Designing a minibinder against protein-arginine-phosphatase

This site on protein-arginine-phosphatase from Clostridia posed a problem of mixed chemistry. Acidic and basic side chains lay among aromatic rings and exposed loop backbone, so a binder had to cover nonpolar surface while compensating polar groups for the water they lost. All structures and binding outcomes here were predicted by computation, not measured.

Target sequence: MPGILFVCTGNTCRSSMAAAIAAHIKEERGLDIDIASAGLAAREGDPATPQAIQAVAAMGIDLQDHRARQVTGALVEEAGLILTMTRAHKEYLLRLYPEARGKTFTLKEYVRDGEEKPSPGEPREETGARAAAEEPPVTVDDDIPDPFGRPLEVYQATARELAELVGQALEKYSQEKK

Starting 78-residue binder: QFSLFPPENSPSMRRARRALRENFEELVDYREGGDNERARRILERIARDSGIDLELIRFLFFAKLRRDGPEYLRRKRQ

Here is the predicted structure of the unmutated complex.
Amino acid sequence: MPGILFVCTGNTCRSSMAAAIAAHIKEERGLDIDIASAGLAAREGDPATPQAIQAVAAMGIDLQDHRARQVTGALVEEAGLILTMTRAHKEYLLRLYPEARGKTFTLKEYVRDGEEKPSPGEPREETGARAAAEEPPVTVDDDIPDPFGRPLEVYQATARELAELVGQALEKYSQEKK
Amino acid sequence: QFSLFPPENSPSMRRARRALRENFEELVDYREGGDNERARRILERIARDSGIDLELIRFLFFAKLRRDGPEYLRRKRQ
């Protein structure tokens, strides 16, 4: 089945942990889903941060061999589902690759709608006719906080949140392909 | 849909990019030296002073690091 691409800025903290956790969970559940990750401004070849490696290692997950890579058109085209860590990531990705709109969500957005019957290929248009400048900022928290520059326990909390959300995302995505 | 990206030539974006240029070498040195806490604090200050969201400031820094970092690091090692 087409795979999941996890996206953040640098591909050394959030998206690297999310992908490693997803790879671990899919093997535990016997799911045939390809898992990848990339960054919107990644320095190619960077390892995951030491705190990210330590955080998922405590969960029995090995991130030591991760090497950061930049989002490309090929990765976007090959993905069946693109899960970003924040709304800003989603907005930027869709400016570069507007054709991906029907398969791109924030991770929290994708999981939040799991009890409704959304389609990964169905467009999820917010009300594009509403001008954001005329309303208060959106208060729905669709963002996974950036642990960069924070202590290890923040990375550990992020990894636990990611494990919960990724587990739900994998279940939702696998059910939609049955 | 709410846009989180101000116009490229807006005053807030110009302030952010200027602050990133002025602090670039210090940010790179902290990041390469493993002091991500101090790097983050600089980025947070830039976000506050420019009015630009921290995620976008981090994106701008990492984009600049990707573009300009190799030359800076090469010179520093000499």

Each variant was made from, and compared with, the best binder so far, called the reference.

The first variant put alanine in place of Arg40 and leucine in place of Glu55. Arg40 had hydrogen-bonded to the target backbone at Asp146 and Phe148, while Glu55 had bonded to target Thr9, His89 and Arg14. The call was that predicted binding fell sharply. No reliable pose emerged, so the damage could not be traced to either edit.

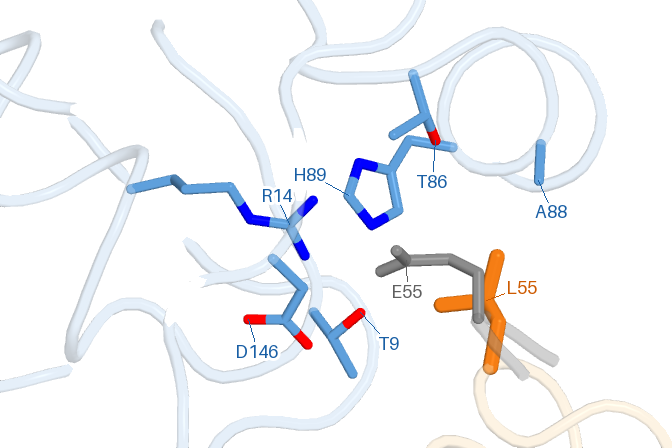
Leucine in place of Glu55 near target Thr9, Arg14 and His89, with the old side chain gray, the new orange and target residues blue. In every panel, a dashed line is a polar contact in that particular model; a bond that most other predictions lack is treated as absent in the text.

Next came valine in place of Ala39, which rested against target Phe148 from the binder's second helix. The bottom line was improved predicted binding. Valine kept that contact, probably filling the space beside the ring better, and this variant became the reference.

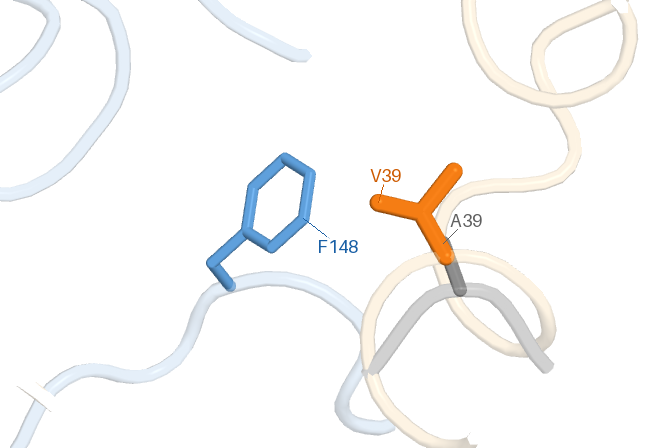
Valine in place of Ala39 beside target Phe148.

Histidine in place of Asn36 came with methionine in place of Arg40. The old residues had met the target loop from Phe148 to Arg150. Together the edits compromised predicted affinity. Histidine added contact with target Thr49, but methionine lacked arginine's backbone hydrogen bond, a plausible cause.

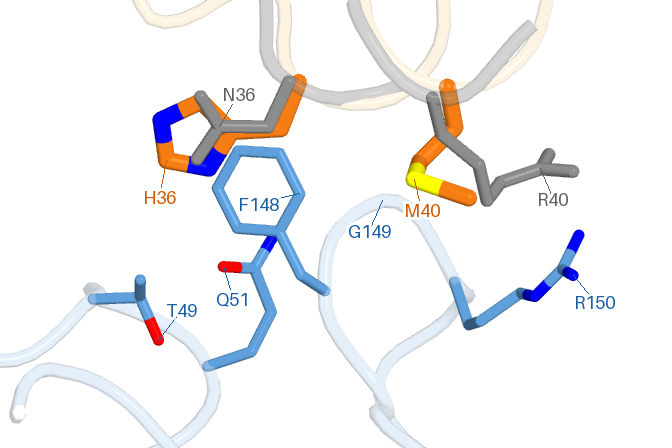
Histidine and methionine in place of Asn36 and Arg40, near target Thr49, Phe148 and Gly149.

In the first helix, valine went in place of Arg31 and aspartate in place of Glu32, which had formed salt bridges with target Asp46 and Arg43, respectively. Predicted binding came out flat. Both bridges vanished, suggesting that they contributed little overall, as is common where water competes for charges.

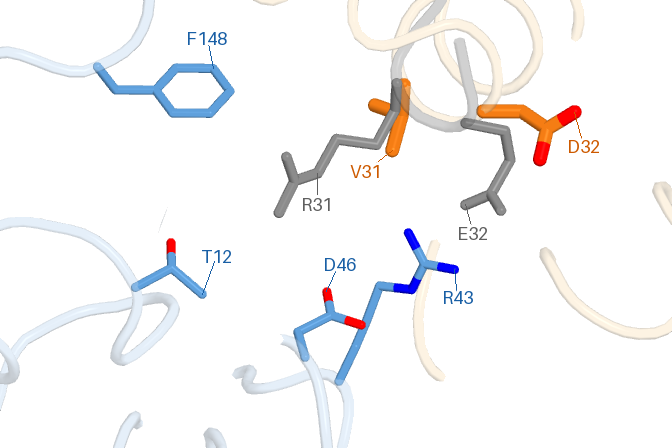
Valine and aspartate in place of Arg31 and Glu32, near target Arg43 and Asp46.

Alanine was tried in place of Gly33, which had no lasting target contact. On balance, modelled binding was unaffected. The added methyl group found no partner either.

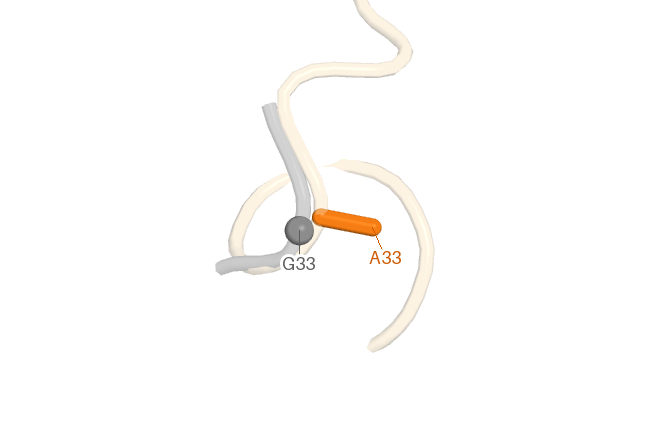
Alanine in place of Gly33, with no target residue close enough to draw.

The third helix received tryptophan in place of Phe62, which lay against target Thr9 and Phe148, and glutamate in place of Ala63, which grazed target Ala41. The edits spared predicted affinity. Tryptophan kept the same partners and glutamate stayed peripheral, so the extra bulk apparently added little.

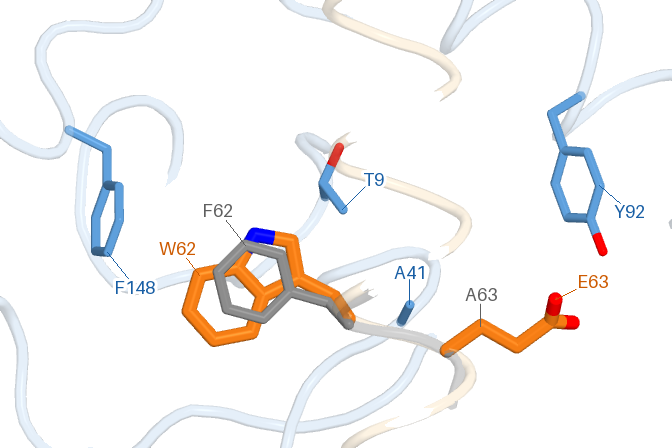
Tryptophan and glutamate in place of Phe62 and Ala63, near target Thr9, Ala41 and Phe148.

Aspartate went in place of Ser3, a loop residue hydrogen-bonded to target Glu91 and Arg95. The computed call was level binding. A new salt bridge to Arg95 may have been offset by repulsion from Glu91.

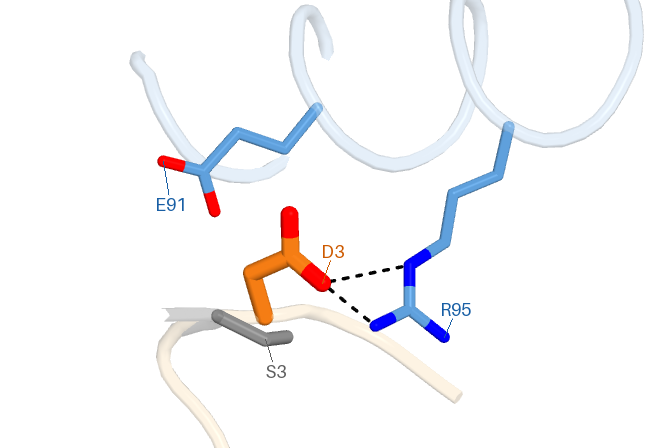
Aspartate in place of Ser3 beside target Glu91 and Arg95.

Tyrosine was put in place of Glu44, a second-helix residue paired with target Arg150. The net result was essentially unchanged predicted binding. Tyrosine made no persistent contact, so this salt bridge seemed dispensable.

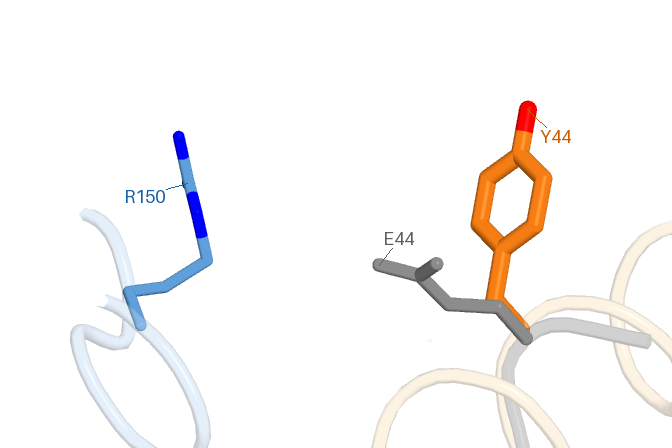
Tyrosine in place of Glu44 near target Arg150.

Leucine in place of Phe5 accompanied methionine in place of Phe62. Phe5 had covered target Ala88, Glu91, Tyr92 and Arg95, and Phe62 had met target Thr9 and Phe148. The pair boosted predicted affinity. Leucine kept all those partners but Ala88, while methionine traded Phe148 for target Ala41. Slimmer, more adaptable side chains may have fitted better, though neither edit was tested alone. Both entered the reference.

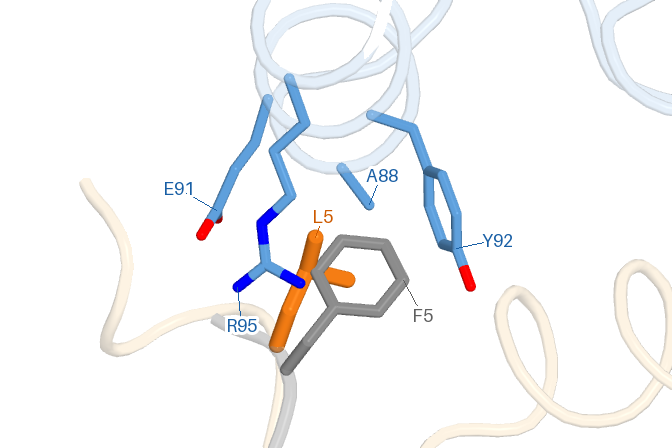
Leucine in place of Phe5 near target Ala88, Glu91, Tyr92 and Arg95.

Leucine went in place of Glu37, which skimmed target Gly149, and tyrosine in place of Arg40, which bonded to the target backbone at Asp146 and Phe148. Predicted binding went down. Leucine remained marginal, and tyrosine lay against the loop without those hydrogen bonds, the likelier source of the loss.

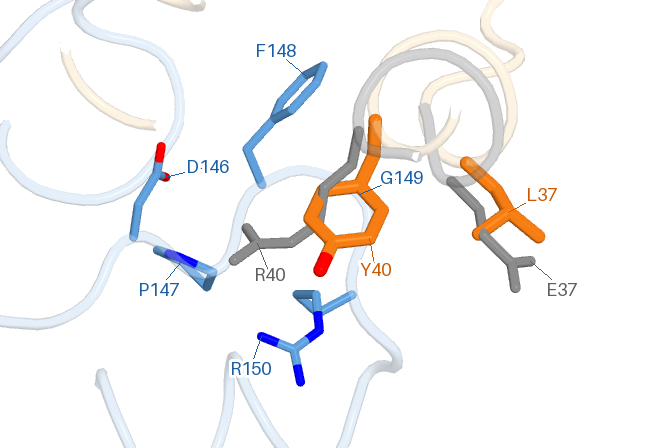
Leucine and tyrosine in place of Glu37 and Arg40, along target Asp146 to Arg150.

Tyrosine in place of Phe2 was combined with valine in place of Glu55. Phe2 by then had no stable target contact, whereas Glu55, in the third helix, hydrogen-bonded to target Thr9 and His89 and formed a salt bridge with target Arg14. The upshot was far poorer predicted binding. Tyrosine found no partner and valine met only target Ala88, which pointed to the lost polar network.

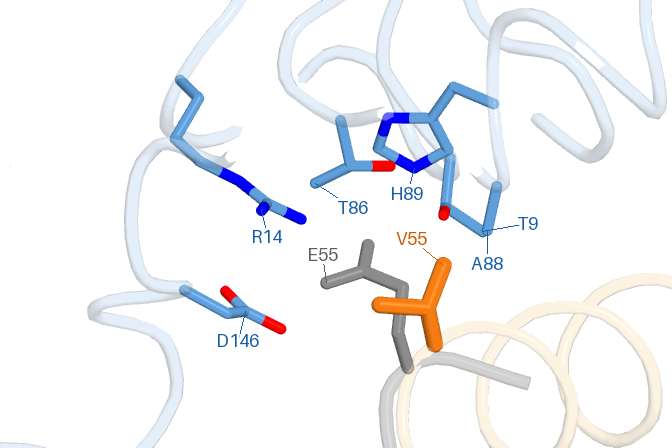
Valine in place of Glu55 near target Thr9, Arg14, Ala88 and His89.

A related variant carried tryptophan in place of the unengaged Phe2 and leucine in place of Glu55, within that same network. These edits severely compromised expected affinity. Tryptophan stayed unengaged and leucine leaned on target Ala88, probably leaving the nearby polar groups unsatisfied.

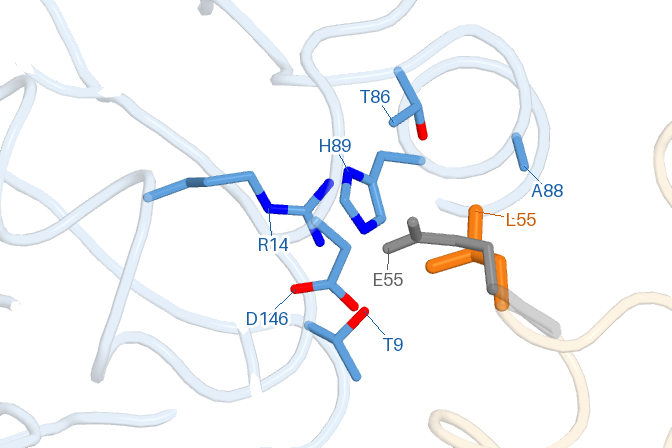
Leucine in place of Glu55 near target Arg14, Ala88 and His89.

Glutamine alone was then put in place of Glu55, whose charge had lain near both Arg14 and Asp146 of the target. The prediction was that binding held flat. Glutamine gave up glutamate's bonds but hydrogen-bonded to Asp146. Turning a repulsion into a bond may have repaid the loss, so negative charge did not appear essential here.

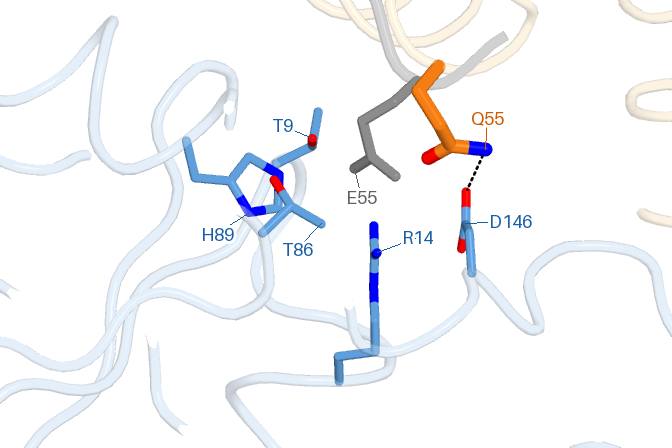
Glutamine in place of Glu55 near target Arg14 and Asp146.

Phenylalanine went in place of Glu32, the partner of target Arg43, and asparagine in place of Glu55, the partner of target Thr9, Arg14 and His89. The bottom line was much poorer modelled binding. The binder adopted a different pose, with phenylalanine on target Gly149 and asparagine just brushing target Ala88. Asparagine, a carbon shorter than glutamine, may have lacked the reach, although either edit could have moved the binder.

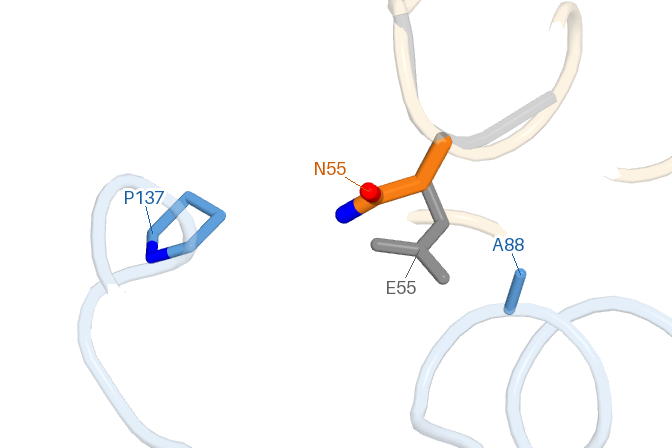
Asparagine in place of Glu55 near target Ala88 and Pro137, with the old binder laid onto the new pose.

Serine in place of Phe2, still without a steady partner, came with tyrosine in place of Arg31, which paired with target Asp46 but sat near the positive target Arg43. The edits raised predicted affinity. Tyrosine hydrogen-bonded to Asp46 and packed against target Arg43 and Phe148, plausibly relieving repulsion while keeping a polar link. Serine made no lasting contact, but its share could not be separated. Both edits were carried forward.

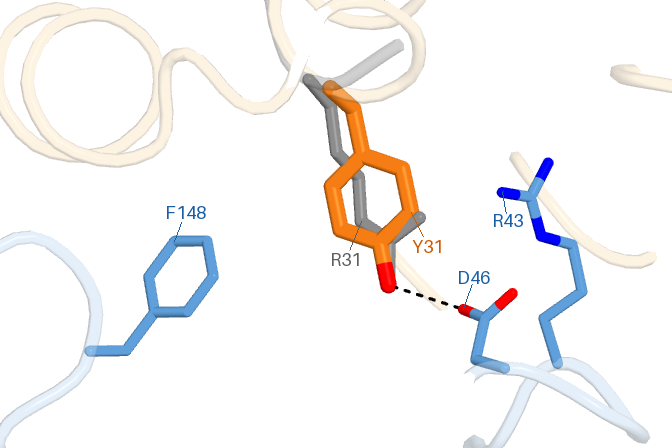
Tyrosine in place of Arg31 among target Arg43, Asp46 and Phe148.

Isoleucine was tried in place of Leu65, which rested on target Arg43. The call was no real change in predicted binding. Isoleucine scarcely reached Arg43, suggesting that this contact mattered little.

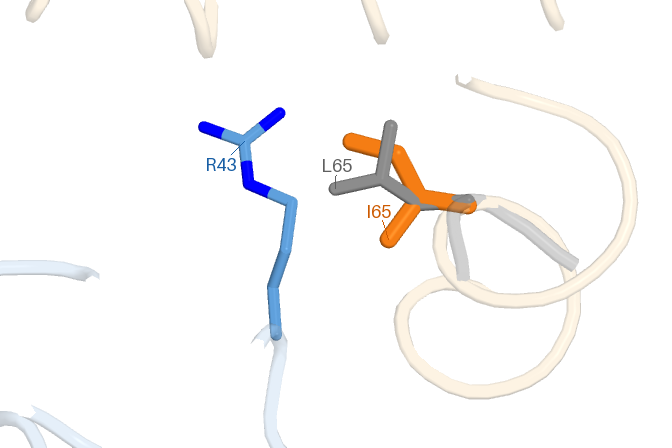
Isoleucine in place of Leu65 near target Arg43.

Glutamine went in place of Glu32 and phenylalanine in place of Arg58, which had formed salt bridges with target Arg43 and Asp146, respectively. Overall, computed binding was unaffected. Glutamine hydrogen-bonded to Arg43 and phenylalanine settled against target Thr9 and Phe148, perhaps compensating for the lost charge pairs.

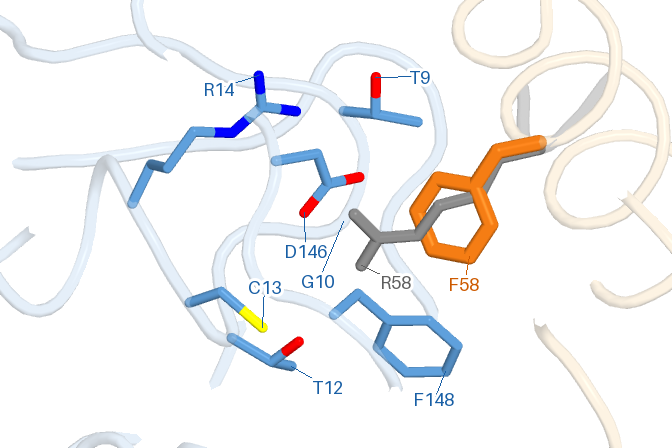
Phenylalanine in place of Arg58 near target Thr9, Arg14, Asp146 and Phe148.

Aspartate was put in place of Arg40, which bonded to the target backbone at Asp146 and Phe148 while lying near target Arg150. The edit weakened predicted affinity. Aspartate gained a salt bridge to Arg150 but lost the backbone bonds, which were apparently worth more than matching the neighboring charge.

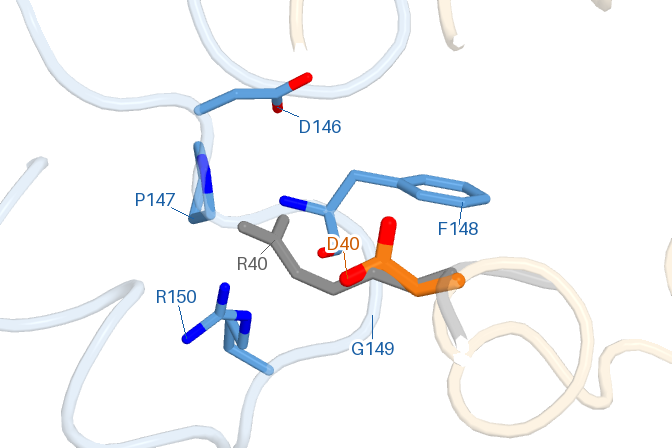
Aspartate in place of Arg40 near target Asp146, Phe148 and Arg150.

The best design therefore carried serine in place of Phe2, leucine in place of Phe5, tyrosine in place of Arg31, valine in place of Ala39 and methionine in place of Phe62. It was predicted to bind far better than the starting binder, through a confidently modelled interface.

Final sequence: QSSLLPPENSPSMRRARRALRENFEELVDYYEGGDNERVRRILERIARDSGIDLELIRFLFMAKLRRDGPEYLRRKRQ

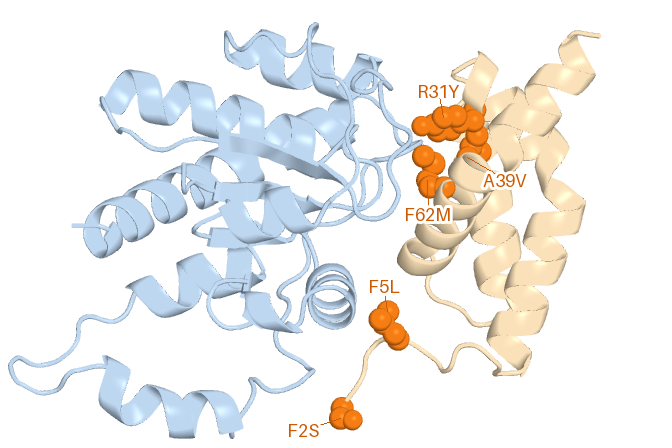
The final complex, with the target pale blue, the binder pale orange and side chains that differ from the start as orange spheres.

The predictions favored two polar anchors on the binder. Position 40 did best with arginine, which reached the backbone of the target loop around Phe148. Position 55 called for a long polar side chain, glutamate or glutamine, near target Arg14 and Asp146.

Around these anchors, the predictions favored binder Val39 against target Phe148 and, on evidence from paired edits, Tyr31 by target Arg43 and Asp46, Leu5 on target Tyr92 and Met62 on target Ala41. Binder Phe59 and Arg66 also lined the interface but went untested, while the salt bridges from binder positions 32, 44 and 58 appeared replaceable. The changes to avoid were hydrophobic or shortened side chains at position 55 and any surrender of the backbone hydrogen bonds at position 40, even in exchange for a salt bridge.